# Editing a nanobody against co-chaperone YbbN

The target is co-chaperone YbbN from Micrococcales, possibly a single domain of it.

Target sequence: MEELLKVAAANGVTGSIGDAPAEGEDAEPAPLPPLHQAAVDAIEAGDYAGAIAAYKQALLEQPADADAKAGLAQVELMARLDKLSAAEAESLRDLAAKEPDNVQAQLTVADLDVSGGHIDDAFKRIITFIGRNFGPERETARVRLLELFEVVGTQDERVAKARQGLARVLF

Starting nanobody, numbered sequentially along the chain: QVQLVESGGGLVQAGGSLRLSCAASGFTVSSVNMAWYRQAPGKEREWVAAIRSDESETKYADSVKGRFTISRDNAKNTVYLQMNSLKPEDTAVYYCYVFVDEAYWGQGTQVTVSA

The two are predicted to dock like this:
């Protein structure tokens, strides 16, 4: 949980933290749009469903809203992991090891790896699954990988490397 | 190191049959999932059939179910695609595919089905 929040904050809607402590009025953060503020407030209240709804509405109104897209991906990851106990997470790691072709097990372990800061391991896991599996489950894995790119940040070198790996398995 | 060599393509009349072969080297075909893809003129490459490493499961695209059969001969390190009841829309270049440490593709073999 704490590692996931650190990753989300580092790759959050406003960009680099190093840009935040500027001085003077020109450095003052702009007020968030109302739906973005509603999502942030919901996250702080632990209401992930409310945050998701707010970001989805923002994207409905402005489909090119990059900050809402990144925010949605981050909150959806938080919501997925919030549903898991520590025992369930251990069971899914064991299942993923036993069943390399189980898409849900692989994607949940990838979510856990991202939240723990093991970004390259998460991406490699999903790309390996995509390369070895076919049919509808391949698309499921591709979609989750693109969502995790948004969580990590599209400017991150690890995302750039993984995009190249993905392209090689997709043609 | 890893190589895939397709063969068995050709010209065939509608309703006919062909058997494609994919001879593999640099890995053991029984240790990885393998697949056939095809690309018709002007279209994107599409998945056709797959065989899992343990032979417990084969999968097919809806357009070929009941007509195509993927199989493997471990002694020859070769994967096959038996294509029956061929239709003109099956006309394409057929590719063998594997992911070992990365994706590998064969050079492709042309299948042409005339009306």
């Amino acid at each position: 949980m704490e590692e996931l929040l650190k990753v989300a904050a580092a790759n959050g809607v406003t960009g680099s933290i190093g840009d935040a402590p500027a001085e003077g009025e020109d450095a003052e953060p702009a007020p968030l749009p109302p739906l973005h503020q509603a999502a942030v407030d919901a996250i702080e209240a632990g209401d992930y469903a409310g945050a998701i709804a707010a970001y989805k509405q923002a994207l409905l109104e402005q489909p090119a809203d990059a900050d809402a897209k990144a925010g949605l991906a981050q909150v959806e990851l938080m919501a997925r992991l919030d549903k898991l106990s520590a025992a369930e997470a251990e069971s899914l790691r064991d299942l993923a090891a036993k069943e390399p072709d189980n898409v849900q097990a692989q994607l949940t372990v990838a979510d856990l790896d991202v939240s723990g800061g093991h970004i390259d391991d998460a991406f490699k896991r999903i790309i390996t699954f995509i390369g070895r599996n076919f049919g509808p489950e391949r698309e499921t894995a591709r979609v989750r990988l693109l969502e995790l790119f948004e969580v990590v940040g599209t400017q991150d070198e690890r995302v750039a490397k993984a995009r190249q790996g993905l392209a090689r398995v997709l043609f | 190191q890893v190589q895939l060599v397709e063969s068995g393509g050709g010209l065939v009349q509608a309703g006919g049959s062909l058997r494609l072969s994919c001879a593999a080297s640099g890995f053991t075909v029984s240790s990885v999932n393998m697949a056939w893809y095809r690309q018709a003129p002007g279209k994107e490459r599409e998945w056709v059939a797959a065989i899992r490493s343990d032979e417990s499961e084969t999968k097919y695209a809806d357009s070929v179910k009941g007509r195509f059969t993927i199989s493997r001969d471990n002694a020859k390190n070769t994967v096959y695609l038996q294509m029956n009841s061929l239709k003109p829309e099956d006309t394409a270049v057929y590719y063998c595919y594997v992911f070992v440490d990365e994706a590998y593709w064969g050079q492709g073999t042309q299948v042409t089905v005339s009306a």

All structures and outcomes here are computed rather than measured, with each effect judged by comparing predicted interfaces.

## Round 1

The starting nanobody is the first baseline. What does arginine in place of Tyr97, in its CDR3 loop, do?

Result: The variant is predicted to bind worse and is dropped. The tyrosine hydrogen-bonds to the backbone of target Gly131 and rests against target Phe134. With arginine, no reliable binding arrangement emerges, perhaps because a charge suits this nonpolar spot poorly.

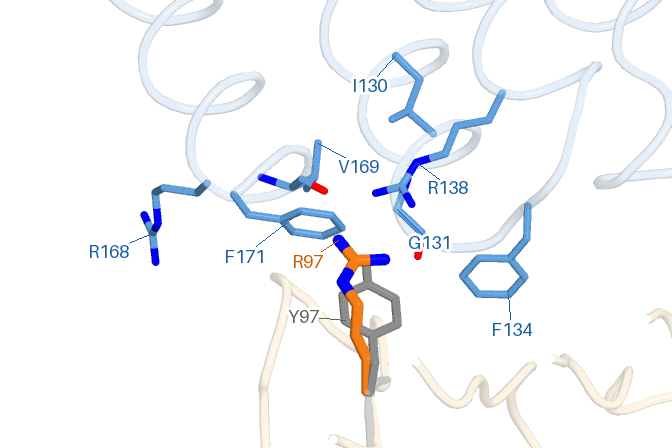
Arginine (orange) in place of Tyr97 (gray), overlaid on the baseline pose, with target residues including Gly131 and Phe134 in blue. Throughout, dashed lines are the polar contacts of just the one model drawn; the text counts only contacts that most of the models share.

## Round 2

How does isoleucine in place of Phe99, also in CDR3, fare?

Result: Predicted binding is worse, so Phe99 stays. Its ring lies across target Thr128, Gly131, Arg132 and Val169, whereas the isoleucine variant cannot be placed with confidence. A branched side chain may cover this helical surface less well than a flat ring.

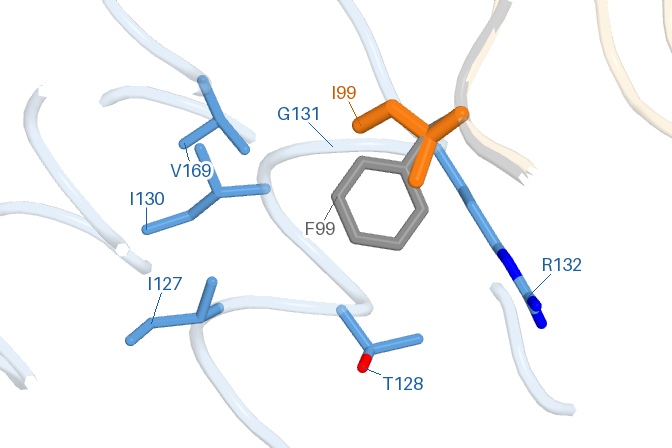
Isoleucine in place of Phe99, overlaid on the baseline pose near target Thr128, Gly131, Arg132 and Val169.

## Round 3

What about tyrosine in place of Phe99?

Result: Predicted binding is about the same, and the baseline stands. Tyrosine keeps the ring's contacts, reaches target Ile127 and makes a backbone hydrogen bond to target Arg132. The added hydroxyl seems tolerated without being useful.

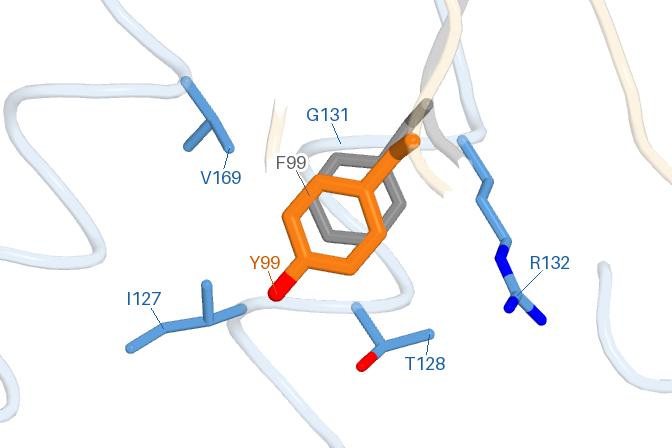
Tyrosine in place of Phe99, with target Ile127, Thr128, Gly131, Arg132 and Val169.

## Round 4

What happens with valine in place of Tyr97?

Result: The design is predicted to bind about as well, and Tyr97 is retained. Valine loses the hydrogen bond to target Gly131 but touches target Phe134 and Phe171. The binder shifts: its Asn33 gains target Asn133 and Phe134, and its Trp47 meets target Pro136, while its Tyr37, Arg45 and Phe99 lose target Arg138, Phe171 and Thr128, respectively. Gains and losses may cancel.

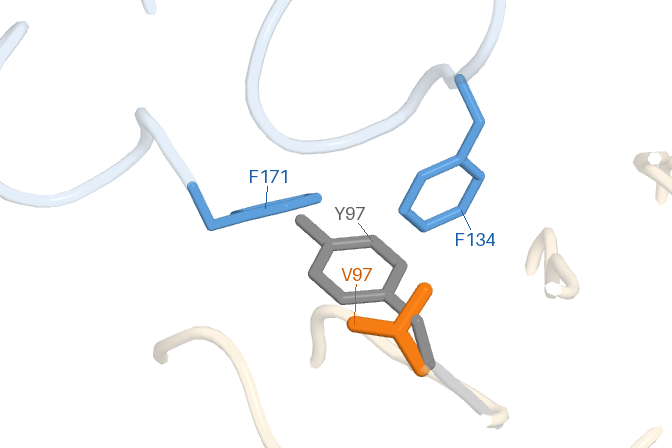
Valine in place of Tyr97 near target Phe134 and Phe171, with the baseline overlaid on the new pose.

## Round 5

Does lysine in place of Arg52, in CDR2, change anything?

Result: This version is predicted to bind better and becomes the baseline. Both side chains form a salt bridge with target Asp101, but binder Lys59 now also pairs with target Glu137. The slimmer lysine may let this edge of the interface settle so that both bridges form.

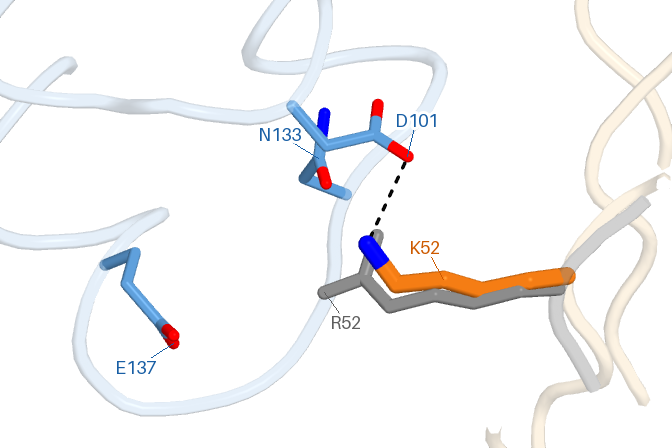
Lysine in place of Arg52, with target Asp101, Asn133 and Glu137.

## Round 6

What follows from alanine in place of Lys52?

Result: Binding is predicted to be far worse, so lysine stays. Alanine cannot make the salt bridge to target Asp101, and the complex has no dependable pose. That charge pair probably helps anchor the binder.

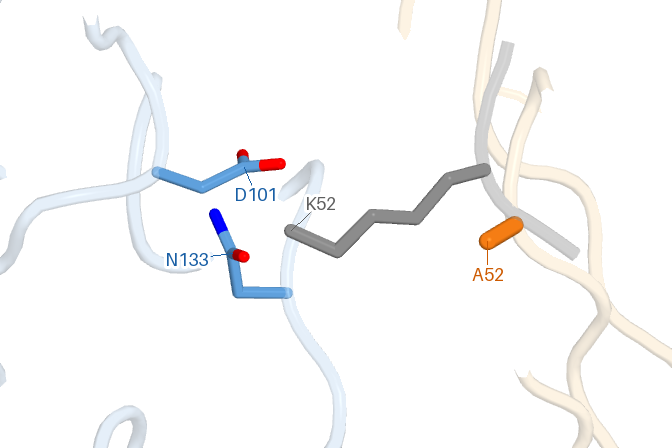
Alanine in place of Lys52, with target Asp101 and Asn133.

## Round 7

How do lysine in place of Asn33 (CDR1), arginine in place of Lys52 and tryptophan in place of Phe99 fare together?

Result: The combination is predicted to bind worse and is discarded. Asn33 hydrogen-bonds to target Asp101 and the Arg132 backbone. Lys33 forms a salt bridge with Asp101 but brings its positive charge near Arg132, while binder Arg52 only grazes Asp101. Trp99 covers the same patch as phenylalanine. Binder Lys59, Tyr97 and Val100 also lose contacts, and no single edit can be blamed.

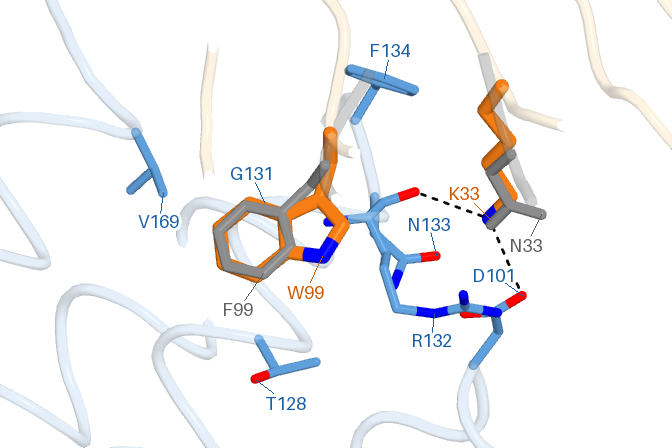
Tryptophan in place of Phe99 and lysine in place of Asn33, with target Asp101, Arg132, Phe134 and Val169.

## Round 8

What does tyrosine in place of Ala103, in CDR3, do?

Result: The nanobody is predicted to bind worse, and the edit is dropped. Alanine only brushes target Arg168 and Val169. Tyrosine leans on Arg168, but binder Arg45 loses target Phe171, suggesting that the bulky ring disturbs nearby packing.

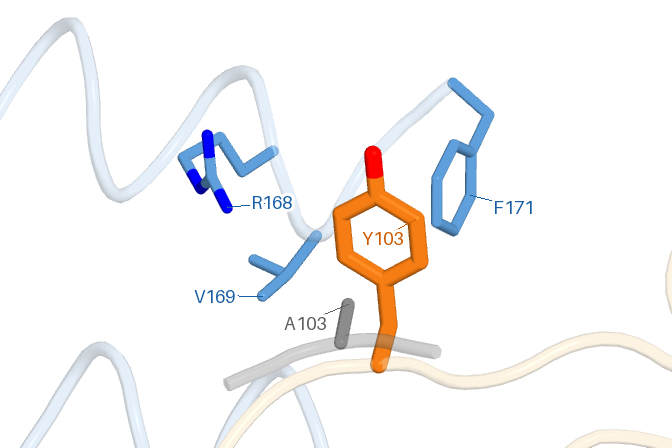
Tyrosine in place of Ala103, with target Arg168, Val169 and Phe171.

## Round 9

What about threonine in place of Phe99?

Result: Far worse binding is predicted, and the baseline holds. No trustworthy pose is found. Small, polar threonine probably leaves bare much of the surface that the ring covers, around target Gly131 and Val169.

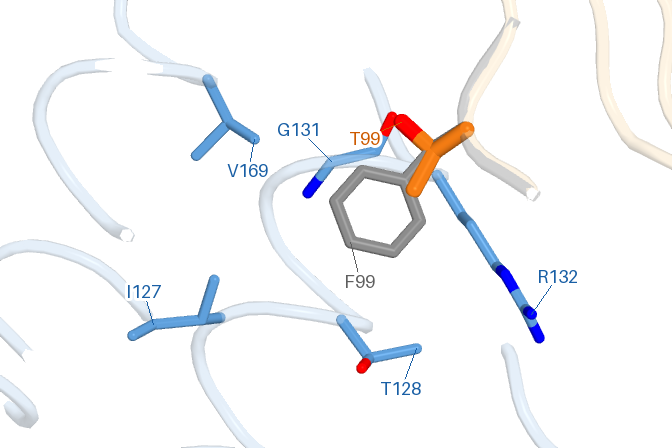
Threonine in place of Phe99, overlaid on the baseline pose near target Thr128, Gly131, Arg132 and Val169.

## Round 10

How does threonine in place of Lys52 fare?

Result: It is predicted to bind worse, so Lys52 remains. Threonine makes no lasting contact where lysine bridges to target Asp101. Binder Asn33 also loses Asp101, and binder Lys59 loses target Glu137, so Lys52 appears to support a wider polar network.

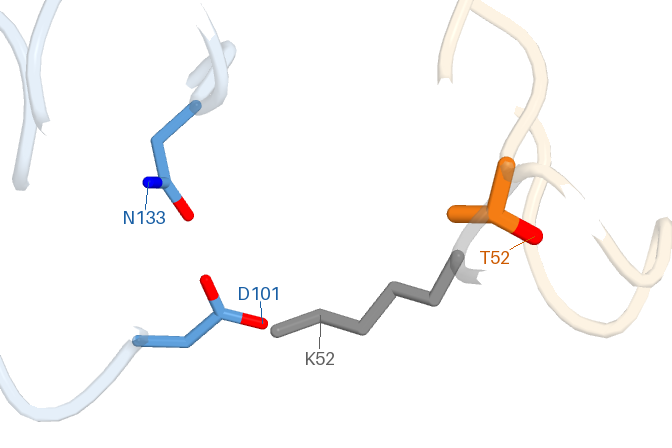
Threonine in place of Lys52, with target Asp101 and Asn133.

## Round 11

What comes of tryptophan in place of Asn33, phenylalanine in place of Tyr97 and glutamine in place of Phe99?

Result: This design is predicted to bind far worse and is set aside. The edits remove the groups that hydrogen-bond from positions 33 and 97 to target Asp101, Arg132 and Gly131, along with the ring at 99. The pose is uncertain, and their effects cannot be separated.

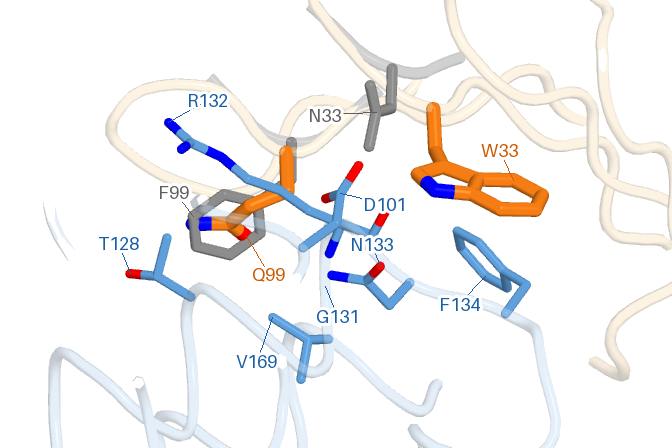
Glutamine in place of Phe99 and tryptophan in place of Asn33, with target Asp101, Gly131, Arg132 and Phe134.

## Round 12

Does leucine in place of Val32, in CDR1, matter?

Result: Predicted binding is better, and Leu32 joins the baseline. Valine has no consistent contact with the target. The longer leucine just reaches target Arg132, and binder Lys59 gains a hydrogen bond to the backbone of target Phe134. With so light a touch, the benefit may be indirect.

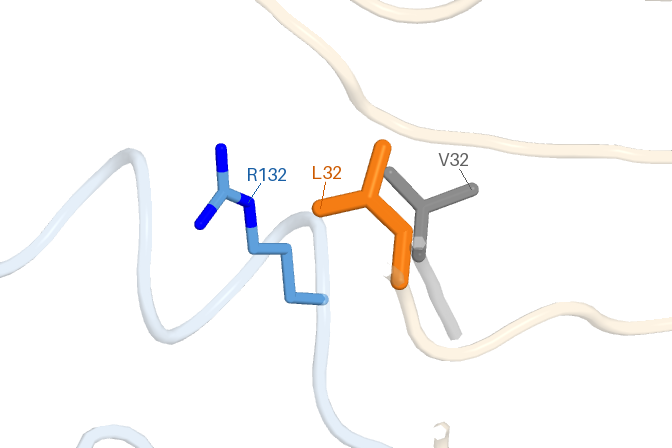
Leucine in place of Val32, with target Arg132.

## Round 13

What comes of tyrosine in place of Phe99, aspartate in place of Glu102 and leucine in place of Ala103?

Result: The combination is predicted to bind better and becomes the baseline. Tyr99 preserves the ring's contacts. Asp102 forms a salt bridge with target Arg168, which Glu102 does not hold in the preceding baseline. Leu103 nestles against target Arg168 and Phe171, where alanine hardly reaches. These gains plausibly outweigh hydrogen bonds lost by binder Tyr37 and Lys59, though no edit can be credited alone.

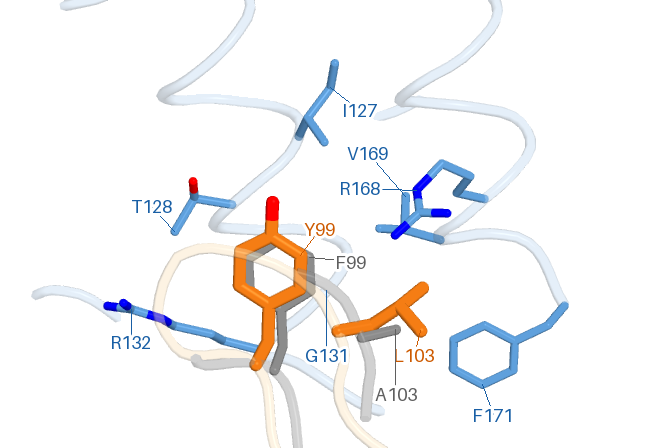
Tyrosine in place of Phe99 and leucine in place of Ala103, with target Thr128, Arg132, Arg168 and Phe171.

## Round 14

What does aspartate in place of Leu103 do?

Result: The variant is predicted to bind far worse, so leucine stays. No convincing pose remains. Although target Arg168 is positive, this position seems to need leucine's nonpolar contact with it and with target Phe171. A further negative charge beside binder Asp102 may also hurt.

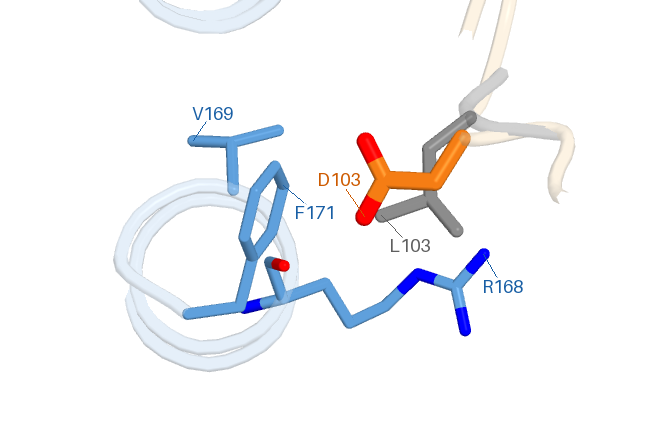
Aspartate in place of Leu103, overlaid on the baseline pose near target Arg168, Val169 and Phe171.

## Round 15

How do leucine in place of Tyr97, tryptophan in place of Val100 and tyrosine in place of Leu103 fare together?

Result: Predicted binding is far worse, and none is kept. Leucine cannot reproduce Tyr97's hydrogen bond to target Gly131. Larger rings might disturb Val100's backbone bond to target Arg132 and Leu103's site against target Phe171, but without a reliable pose the cause stays open.

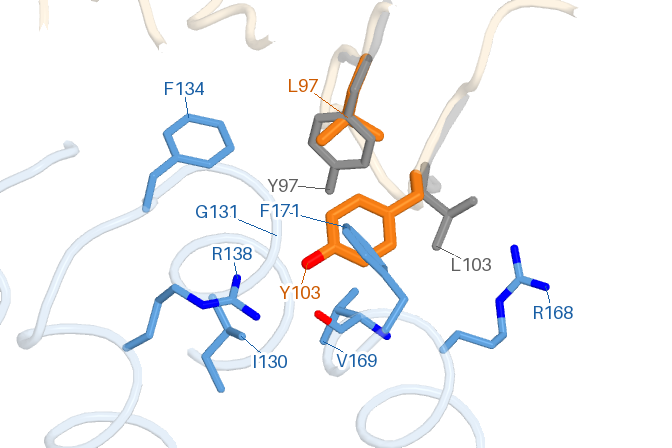
Tyrosine in place of Leu103 and leucine in place of Tyr97, overlaid on the baseline pose near target Gly131, Phe134, Arg168 and Phe171.

## Round 16

What about leucine in place of Tyr97, histidine in place of Tyr99 and glutamine in place of Asp102?

Result: The design is predicted to bind far worse, leaving the baseline unchanged. It gives up the hydrogen bond to target Gly131, shrinks the ring over the target's helices and removes the charge paired with target Arg168. Its placement is uncertain, and any of these could contribute.

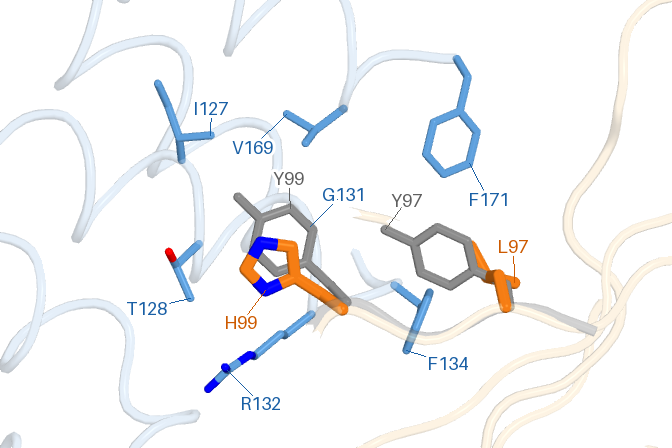
Histidine in place of Tyr99 and leucine in place of Tyr97, overlaid on the baseline pose near target Gly131, Arg132, Phe134 and Val169.

## Round 17

What does tryptophan in place of Asn33 do alone?

Result: Binding is predicted to be worse, so Asn33 stays. Tryptophan spreads along the target from Arg132 to Gly135 but forfeits the hydrogen bonds to target Asp101 and Arg132. Binder Tyr97 and Tyr99 lose contacts too. Broader packing apparently does not repay those losses.

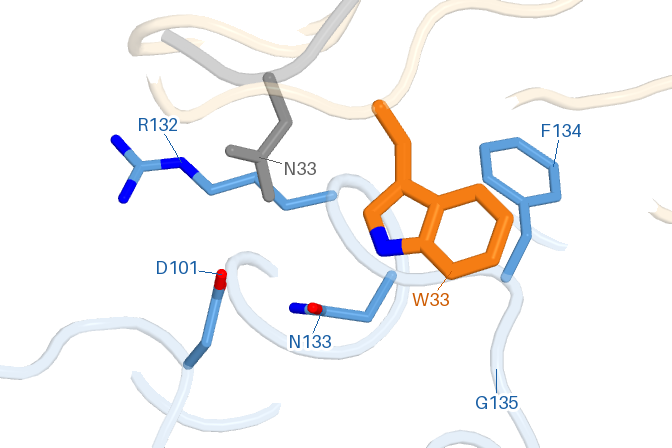
Tryptophan in place of Asn33, with target Asp101, Arg132, Asn133, Phe134 and Gly135.

## What this target wants

The best design comes from round 13 and is predicted to bind far better than the start. It carries Leu32, Lys52, Tyr99, Asp102 and Leu103.

Final sequence: QVQLVESGGGLVQAGGSLRLSCAASGFTVSSLNMAWYRQAPGKEREWVAAIKSDESETKYADSVKGRFTISRDNAKNTVYLQMNSLKPEDTAVYYCYVYVDDLYWGQGTQVTVSA

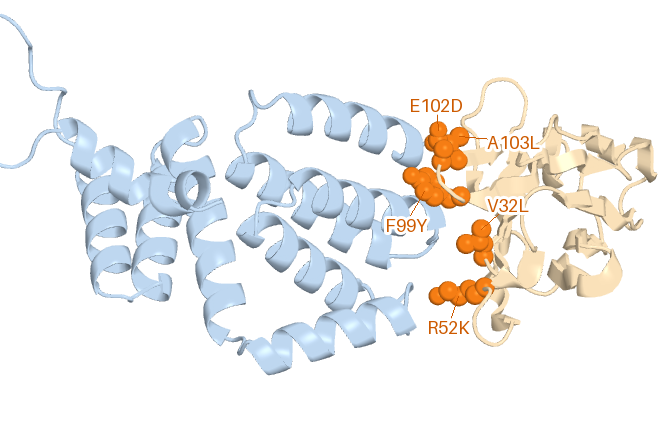
The final complex, with the target pale blue, the binder pale orange and the changed side chains as orange spheres.

The predictions favor nonpolar and aromatic cover for the target's loop phenylalanines. Binder Ala35, Tyr37, Trp47, Ala50 and Tyr97 surround target Phe134, while binder Tyr37, Tyr97, Leu103 and Trp105 meet target Phe171. They also favor phenylalanine or tyrosine at binder position 99, tyrosine or valine at 97, and leucine at 32.

Around this core, they favor binder Lys52 and Asn33 facing target Asp101. Binder Asp102 and Leu103 appear to suit the area around target Arg168, though they arrive in a combined edit.

In the binder, the predictions argue against short, uncharged residues at 52, arginine at 97, nonaromatic residues at 99, tryptophan at 33, and aspartate or tyrosine at 103.